Scientist: The target is an SRPBCC family protein from the Terrabacteria group, and what we have may be only one domain of it. Its sequence is: MSIDIDAPPEAVWPYLVEPEKTMEWFTALKRFDWTSEPGGVGSTFYWLEEASGRQFNINFETTEWEPNRVFAYRMTDGDFFKSYDERWTIDEIPGGCRFTFNDHIVFPYGPIGWIIGYFAARNAATEGAEIRENLKRIVEAEAN
The binder is a minibinder of 63 residues, and the starting design reads: REFLEDLKDFDDDFVTIAKIVEKFSKEDLEKLYEIAEEMYEAYDDEELKKLLKILSELIKEKE

The predicted pose of the binder on its target:
């Protein structure tokens, strides 16, 4: 899932990795704390995410780090989720950049979690697009 | 929803699953029910049995 942003990658990158900026557009995210020195493969951070009437405490480890290009991470410990992997990429394009949001989230209960996850993704597609539009709006306003 | 308040005897993670599926359309709930039913016939799994019960009640509520 991607969105084109009329700004250079350097304008988008802070909104992926700086907690206060990330929380401006990623509204389910109620808390984001780096628990190591920020950045680099092996760095660690904590999220408090709120959805479906529940709060989720999740600890992550950075798995890919290329400033202004790639921020990827995986859950190491946390509530509810069987696994939680995400890869955020920024690709340069004519007139700006393309932000791509790749997640691989698995719910508990094995095959039950797999089929629920499939339908959850279908039912959340509009909300996901709205969050990406938030990022676009905020970044473009700053680059103005 | 009255039905979801009756789920307090289930663990927190399963209640979370129930709240997620509650927001699905009736069409998607019906499709999910068919898939879960086929899995239950193959596996006879207690969690699948609980899921089928929840789905049947949610489909009923959306009539």
């Amino acid at each position: 899932m991607s969105i084109d942003i009329d700004a250079p990658p350097e304008a988008v990158w802070p909104y992926l990795v700086e907690p206060e900026k990330t929380m401006e557009w990623f509204t389910a995210l109620k808390r984001f704390d780096w628990t190591s020195e920020p950045g680099g493969v092996g760095s660690t951070f904590y999220w408090l995410e709120e959805a479906s009437g529940r709060q989720f405490n999740i600890n992550f480890e950075t798995t890919e780090w290329e400033p202004n290009r790639v921020f990827a991470y995986r859950m190491t410990d946390g509530d509810f989720f069987k696994s939680y992997d995400e890869r955020w990429t920024i690709d340069e394009i004519p007139g700006g950049c393309r932000f791509t949001f790749n997640d691989h989230i698995v719910f508990p209960y094995g095959p039950i979690g797999w089929i629920i996850g499939y339908f959850a993704a279908r039912n959340a597609a509009t909300e996901g697009a709205e969050i990406r539009e938030n990022l676009k709006r905020i970044v473009e306003a700053e680059a103005n | 929803r009255e039905f979801l308040e009756d789920l307090k005897d289930f663990d927190d993670d399963f209640v979370t699953i129930a709240k997620i599926v509650e927001k699905f359309s009736k069409e998607d709930l019906e499709k999910l029910y068919e898939i879960a039913e086929e899995m239950y016939e193959a596996y006879d799994d207690e969690e699948l049995k609980k899921l089928l019960k929840i789905l049947s009640e949610l489909i009923k509520e959306k009539e």
How does that design sit on the target?

Colleague: It lays helices 2 and 3 across a mostly greasy patch, with helix 4 adding a little at the edge. Every structure and every outcome we discuss is computed; nothing has been measured. In the model, the binder's Asp13 forms a salt bridge with the target's Arg54, and Thr16 hydrogen-bonds to that same arginine. Ile17 and Ile20 rest on the target's Phe80 and Phe107. Phe24, in the loop after helix 2, meets Phe119, Ala120 and Asn123 on a target helix. Helix 3 continues along that helix, with Leu32, Ile35 and Met39 against Ile115 and its neighbors.

Scientist: Take isoleucine 20 to valine first, in the middle of helix 2. What does that mutation do?

Colleague: Predicted affinity is lower, so the template stays as it was. Ile20 packs against the target's Phe80 and Phe107, while the valine version gives no placement the model trusts. Valine is smaller, so it probably fills less of the space beside those two rings.

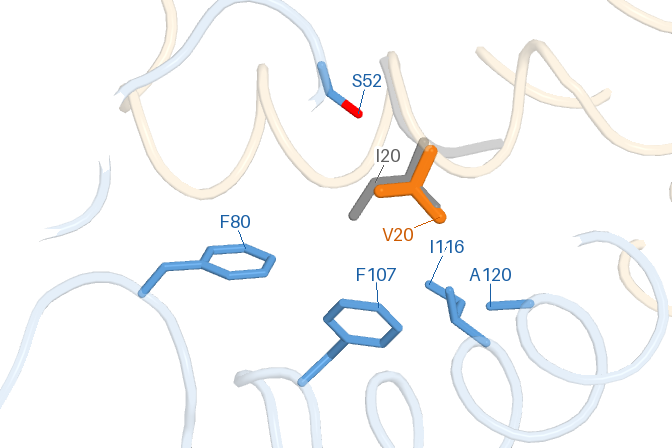
Close-up of isoleucine 20 to valine, with the old side chain gray, the new one orange and the target's Ser52, Phe80, Phe107, Ile116 and Ala120 blue. In every panel, a dashed line is a polar contact in that particular model; the description keeps to bonds found in a majority of the models.

Scientist: Next is arginine 1 to serine, at the very start of the chain.

Colleague: Predicted affinity is higher, and this candidate becomes the template. The contacts don't explain it: neither Arg1 nor Ser1 holds a steady contact with the target. The mutation swaps a positive charge for a small polar group, but how that helps is unclear.

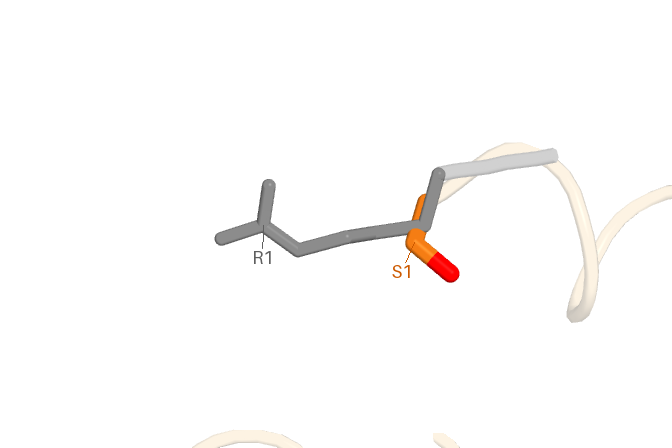
Close-up of arginine 1 to serine, with no target residue close enough to be drawn.

Scientist: Now four together: aspartate 11 to serine and threonine 16 to alanine in helix 2, with glutamate 37 to lysine and glutamate 38 to serine in helix 3.

Colleague: This candidate has far lower predicted affinity, and the template is kept. In the template, Asp11 hydrogen-bonds to the target's Tyr109, and Thr16 both hydrogen-bonds to Arg54 and packs against Phe56 and Phe80. The two glutamates have no steady contact. The new version has no reliable pose. Alanine can't make threonine's side-chain hydrogen bond, which may contribute, but four mutations at once leave the blame unassigned.

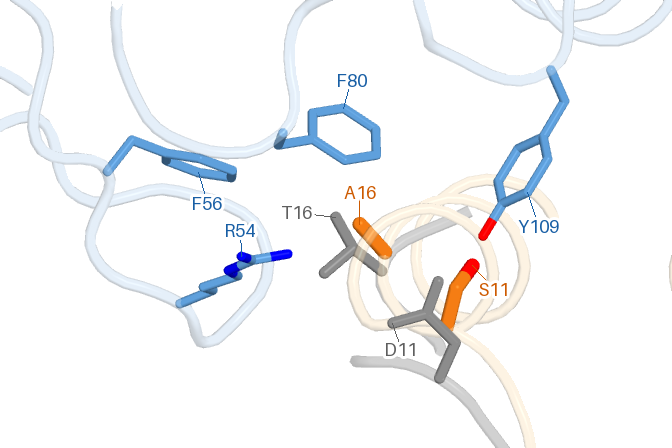
Close-up of threonine 16 to alanine and aspartate 11 to serine, the variant laid onto the earlier design's pose, with the target's Arg54, Phe56, Phe80 and Tyr109.

Scientist: What about phenylalanine 14 to serine with valine 21 to isoleucine, both in helix 2?

Colleague: Far lower predicted affinity again, so neither is carried forward. Phe14 packs on the target's Tyr109, and its backbone hydrogen-bonds there too; Val21 touches Ile116. With both changed, the model can't place the binder with confidence. Serine lacks the aromatic ring that lies against Tyr109, a likely loss, though the pair is never separated.

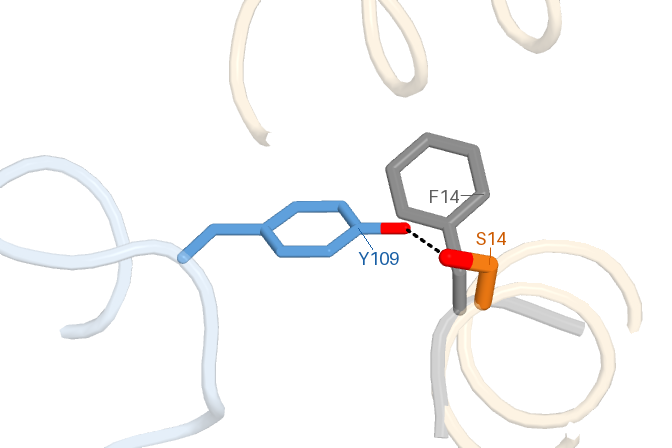
Close-up of phenylalanine 14 to serine, with the target's Tyr109.

Scientist: Then threonine 16 to phenylalanine in helix 2, paired with lysine 31 to threonine in helix 3.

Colleague: Predicted affinity is lower, and the template holds. That comes despite a broader contact: Phe16 reaches the target's Ala51 and Ser52 as well as Arg54, Phe56 and Phe80. Thr31 still packs on Phe119, and it no longer puts a positive charge near Arg122. Against that, Thr16's hydrogen bond to Arg54 goes, as do the bonds from Asp11 and the Phe14 backbone to Tyr109. Perhaps the lost polar contacts outweigh the new greasy ones.

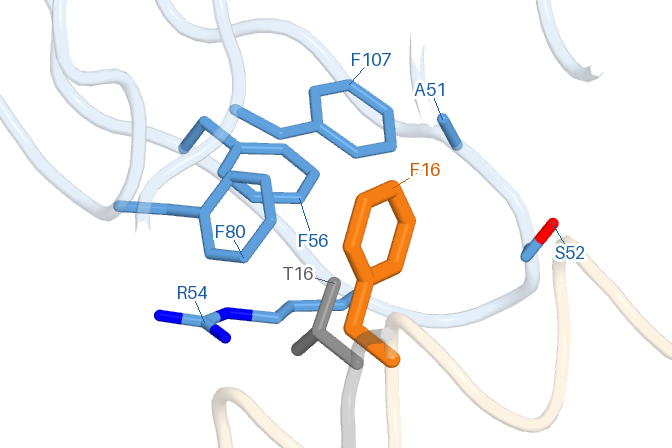
Close-up of threonine 16 to phenylalanine, in the candidate that also changes lysine 31, with the target's Ala51, Ser52, Arg54, Phe56, Phe80 and Phe107.

Scientist: Back to position 20: isoleucine 20 to leucine, along with leucine 52 to alanine in helix 4.

Colleague: Lower predicted affinity, and no change to the template. Leu20 keeps Phe107 and picks up the target's Ala120 but lets go of Phe80. Position 52 has no steady contact before or after. Elsewhere, Phe14 comes off Tyr109 and Val21 off Ile116. Leucine is the same size as isoleucine but branches differently, so shape as well as size may matter here. The change at 52 could also play a part.

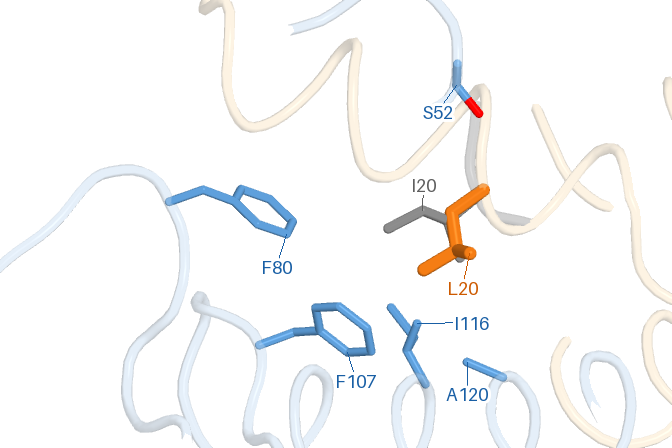
Close-up of isoleucine 20 to leucine, with the target's Ser52, Phe80, Phe107, Ile116 and Ala120.

Scientist: Another set of four: aspartate 13 to valine, phenylalanine 14 to glycine and isoleucine 17 to leucine in helix 2, and glutamate 47 to leucine in helix 4.

Colleague: Predicted affinity is far lower, and the template is unchanged. Asp13 holds the salt bridge with the target's Arg54, Ile17 packs on Phe80, Phe107, Tyr109 and Ile116, and both Phe14 and Glu47 lie against Tyr109. None of this survives in a pose that can be trusted. Valine has no charge to offer Arg54, which is one plausible cause among four.

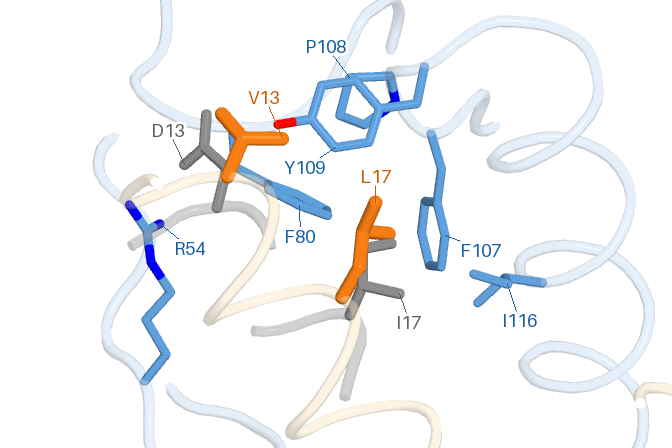
Close-up of isoleucine 17 to leucine and aspartate 13 to valine, with the target's Arg54, Phe80, Phe107, Pro108, Tyr109 and Ile116.

Scientist: A single mutation now, phenylalanine 24 to histidine, in the loop between helices 2 and 3.

Colleague: On its own it takes predicted affinity far lower, so Phe24 stays. That side chain packs on the target's Phe119, Ala120 and Asn123, and with histidine the model finds no dependable pose. Histidine is aromatic too, but smaller and more polar, probably a poor match for a mainly greasy spot.

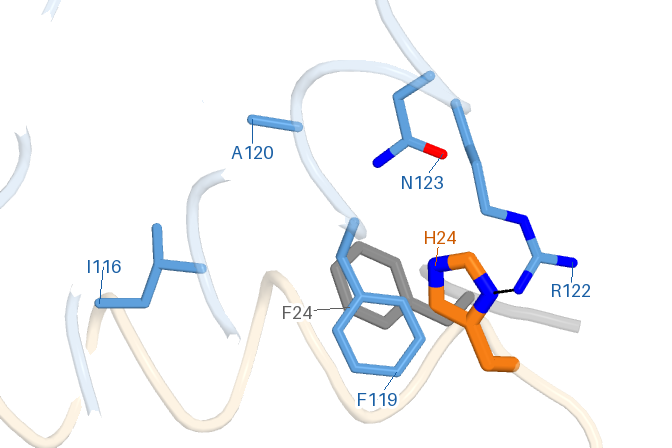
Close-up of phenylalanine 24 to histidine, with the target's Ile116, Phe119, Ala120, Arg122 and Asn123.

Scientist: How does this group fare: aspartate 13 to tyrosine and lysine 23 to methionine in helix 2, aspartate 45 to glutamate in a loop, and leucine 48 to valine in helix 4?

Colleague: Far lower in predicted affinity, and the template remains. Asp13 again has the most to lose, with its salt bridge to the target's Arg54. Leu48 packs on Ile112, while Lys23 and Asp45 only graze the surface. The new pose is too uncertain to read. Tyrosine, like valine, lacks the negative charge that pairs with Arg54, but the other three mutations may matter as well.

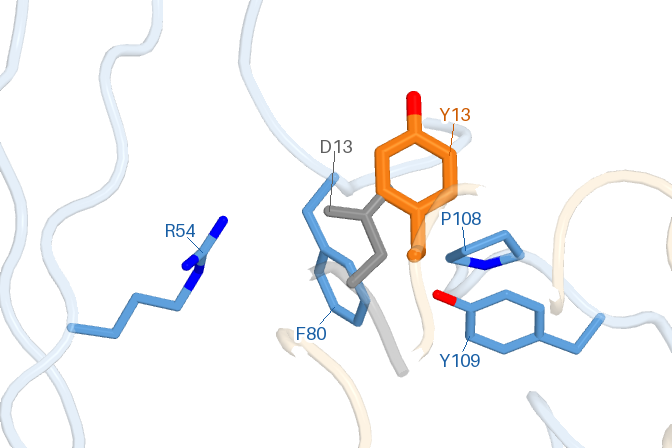
Close-up of aspartate 13 to tyrosine, with the target's Arg54, Phe80, Pro108 and Tyr109.

Scientist: Threonine 16 to phenylalanine returns, this time with methionine 39 to glutamine near the end of helix 3.

Colleague: Predicted affinity is far lower, and the template is not replaced. Met39 packs on the target's Pro111 and Ile115, and Thr16 has its bond to Arg54. With both changed, no credible pose emerges. Glutamine is more polar than methionine, which may suit those greasy neighbors less well, but the two mutations can't be told apart.

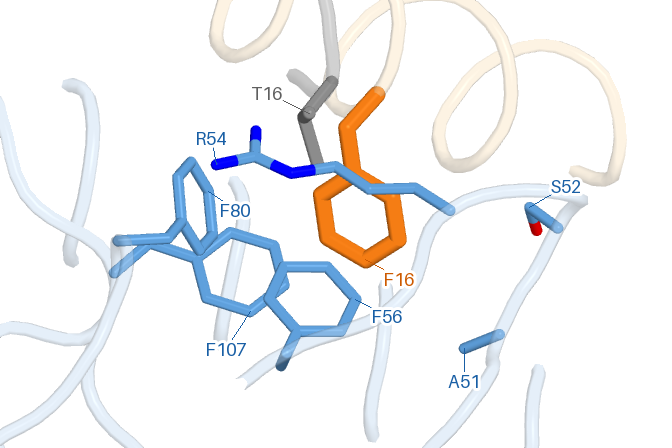
Close-up of threonine 16 to phenylalanine, in the candidate that also changes methionine 39, with the target's Ala51, Ser52, Arg54, Phe56, Phe80 and Phe107.

Scientist: And isoleucine 35 to leucine, midway along helix 3?

Colleague: Lower predicted affinity; the template keeps its isoleucine. Ile35 touches both Ile115 and Phe119 on the target, whereas Leu35 keeps only Phe119. The two side chains are equal in size, so the different branching probably costs the contact with Ile115.

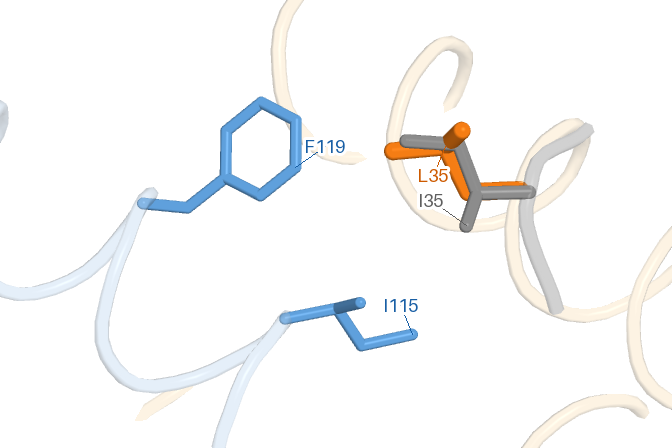
Close-up of isoleucine 35 to leucine, with the target's Ile115 and Phe119.

Scientist: Here are four at once: threonine 16 to phenylalanine in helix 2, with aspartate 28 to glutamine, lysine 31 to threonine and methionine 39 to glutamine in helix 3.

Colleague: Predicted affinity is higher, and all four enter the template. Phe16 now spans the target's Ala51, Ser52, Arg54, Phe56, Phe80 and Phe107. Gln28 gives up a salt bridge with Arg122 but keeps its hydrogen bond to Asn123, Thr31 stays on Phe119, and Gln39 moves to Ile112. Asp13 gains a hydrogen bond to Tyr109, while Asp11 and Phe14 lose theirs. Phe16 probably benefits from its large greasy surface, yet it fails in both smaller sets, so the gain belongs to the combination.

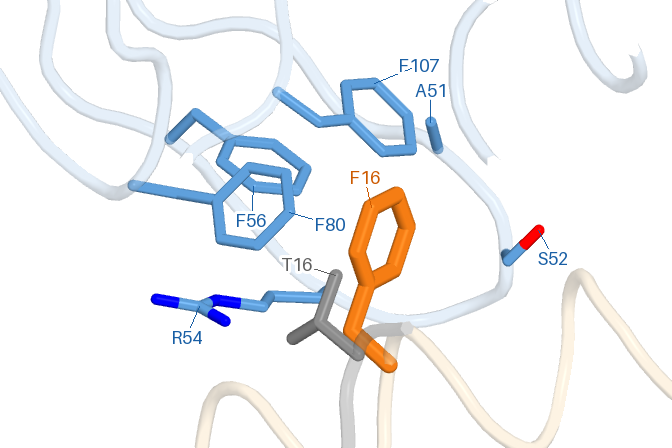
Close-up of threonine 16 to phenylalanine, in the candidate that also changes positions 28, 31 and 39, with the target's Ala51, Ser52, Arg54, Phe56, Phe80 and Phe107.

Scientist: On that template, try phenylalanine 24 to tryptophan in the loop and isoleucine 35 to serine in helix 3.

Colleague: Predicted affinity is far lower, so both are dropped. Phe24 now packs on the target's Ile116 and Phe119, and Ile35 on Ile115. The changed binder has no pose worth relying on. Serine is small and polar where a greasy side chain was, a likely weakness, but tryptophan's share can't be separated.

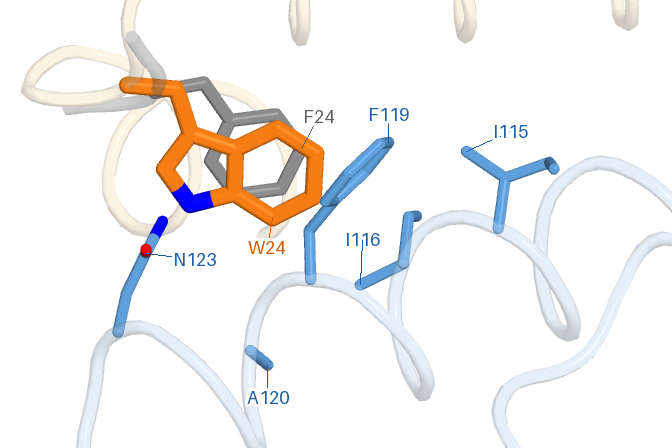
Close-up of phenylalanine 24 to tryptophan, with the target's Ile115, Ile116, Phe119, Ala120 and Asn123.

Scientist: What of leucine 48 to phenylalanine, in helix 4?

Colleague: Lower in predicted affinity, and the template stands. Phe48 still packs on the target's Ile112, as Leu48 does. The differences lie elsewhere: Ile17 gains Phe107 and Ile116, Phe24 gains Ala120, and Asp13 loses both its hydrogen bond to Tyr109 and its packing there. The bulkier ring may nudge the binder enough to cost those Asp13 contacts.

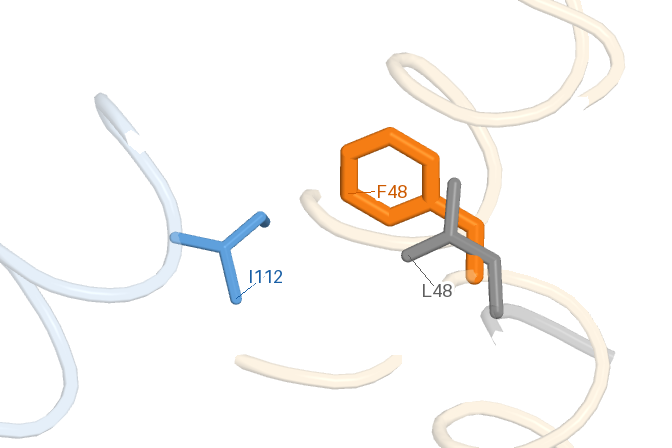
Close-up of leucine 48 to phenylalanine, with the target's Ile112.

Scientist: Next, aspartate 6 to asparagine and leucine 7 to isoleucine in helix 1, phenylalanine 10 to leucine in helix 2, and phenylalanine 24 to leucine in the loop.

Colleague: Predicted affinity falls far lower, and none is kept. Positions 6 and 7 have no steady contact either way. Phe10 packs on the target's Tyr109, but Leu10 loses it; Leu24 holds Phe119 and gives up Ile116. Asp12's backbone bond to Arg54 and Asp13's contacts with Tyr109 go too. Leucine is smaller than phenylalanine and not aromatic, which may explain part of the drop.

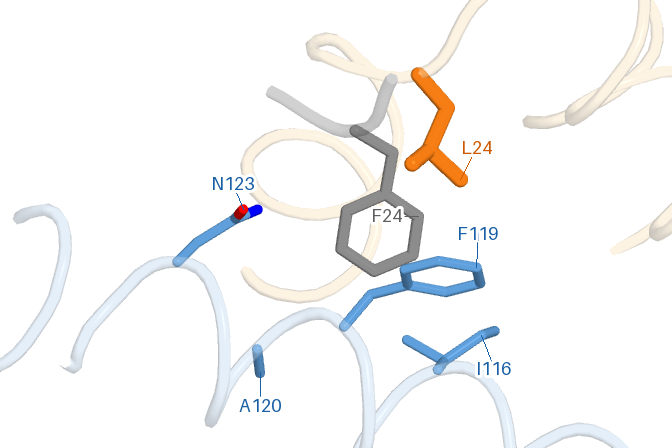
Close-up of phenylalanine 24 to leucine, with the target's Ile116, Phe119, Ala120 and Asn123.

Scientist: Then phenylalanine 3 to arginine and leucine 7 to phenylalanine in helix 1, isoleucine 17 to methionine in helix 2, and phenylalanine 24 to glycine.

Colleague: Far lower predicted affinity, with the template untouched. The whole binder shifts. Met17 actually touches more of the target than Ile17 does, adding Phe107 and Ile116 to Phe80 and Tyr109. Gly24, however, has only a trace of contact with Phe119, and Thr31, Val21's neighbor helix aside, comes off Phe119 as well. Glycine has no side chain to fill the spot, a likely contributor among four.

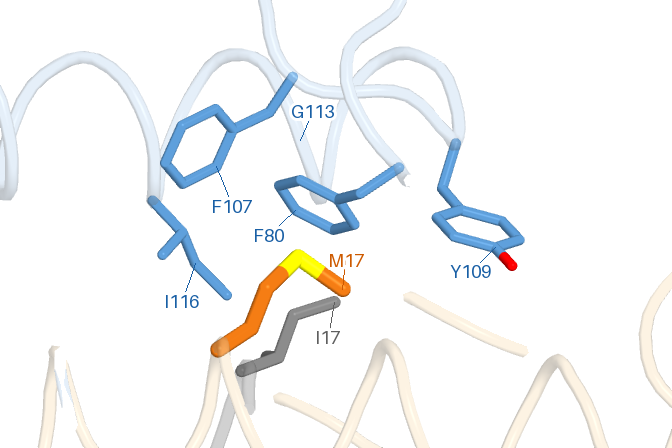
Close-up of isoleucine 17 to methionine, with the target's Phe80, Phe107, Tyr109, Gly113 and Ile116.

Scientist: Does aspartate 6 to methionine, alone in helix 1, matter at all?

Colleague: It does: predicted affinity is lower, and Asp6 is retained. Neither side chain has a steady contact with the target. Ile17 and Phe24 gain some packing while Asp13 loses its packing on Tyr109, a mixed picture that doesn't really explain the result.

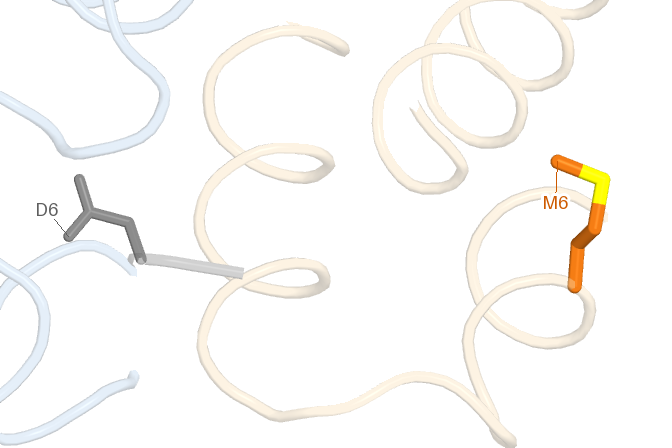
Close-up of aspartate 6 to methionine, the old binder laid onto the new pose, with no target residue close enough to be drawn.

Scientist: And leucine 32 to valine in helix 3, together with glutamate 47 to lysine in helix 4?

Colleague: Predicted affinity is higher, and both join the template. Val32 keeps the target's Ile116 and adds Phe119. Position 47 has no steady contact before or after. Nearby, Phe24 gains Ala120, and Ile35 and Ala36 both reach Ile112. The smaller valine may let helix 3 settle closer, but the two mutations are not tested apart.

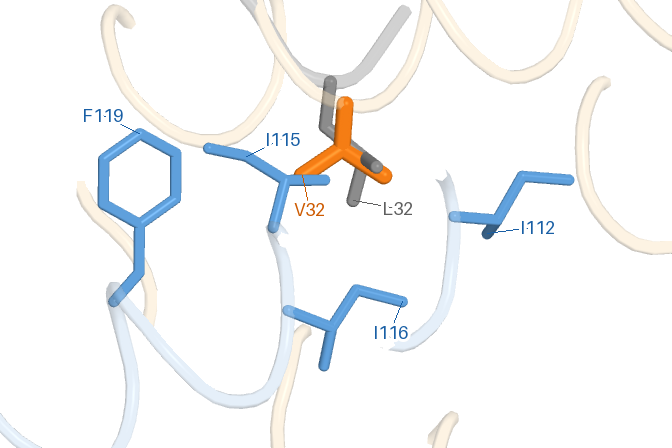
Close-up of leucine 32 to valine, with the target's Ile112, Ile115, Ile116 and Phe119.

Scientist: So where does the template end up?

Colleague: That last candidate is the overall best, with predicted affinity far higher than the starting design's and a confident modelled interface. It carries serine 1, phenylalanine 16, glutamine 28, threonine 31, valine 32, glutamine 39 and lysine 47. The final sequence is: SEFLEDLKDFDDDFVFIAKIVEKFSKEQLETVYEIAEEQYEAYDDEKLKKLLKILSELIKEKE

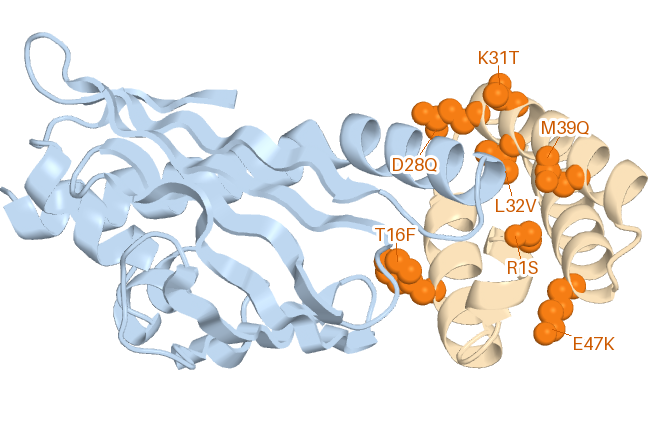
The whole final complex, with the target pale blue, the binder pale orange and the side chains that differ from the start shown as orange spheres.

Scientist: What does this target want from a binder, then?

Colleague: The predictions favor a greasy face with a few well-placed polar contacts. At position 13 they favor a negative charge facing the target's Arg54; both sets that replace Asp13 do far worse, though never with that change alone. Position 16 can take a large aromatic side chain against Phe56, Phe80 and Phe107, but only alongside the changes at 28, 31 and 39.

Position 24 wants phenylalanine beside Ile116, Phe119 and Ala120. Histidine alone is far worse, and tryptophan, leucine and glycine all sit in failing sets. Isoleucine is favored at 35, and at 20 in the early template, where even close relatives lower predicted affinity. It also looks the safer choice at 17, though that position is never tested alone. Along helix 3, valine 32 works in company with lysine 47, while glutamine 28 and threonine 31 serve near Asn123 and Phe119.

What to avoid is small or polar replacements at the greasy core positions, and loss of the charge at 13. Nor should residues away from the interface be treated as free: the changes at 1 and 6 each shift the prediction without touching the target.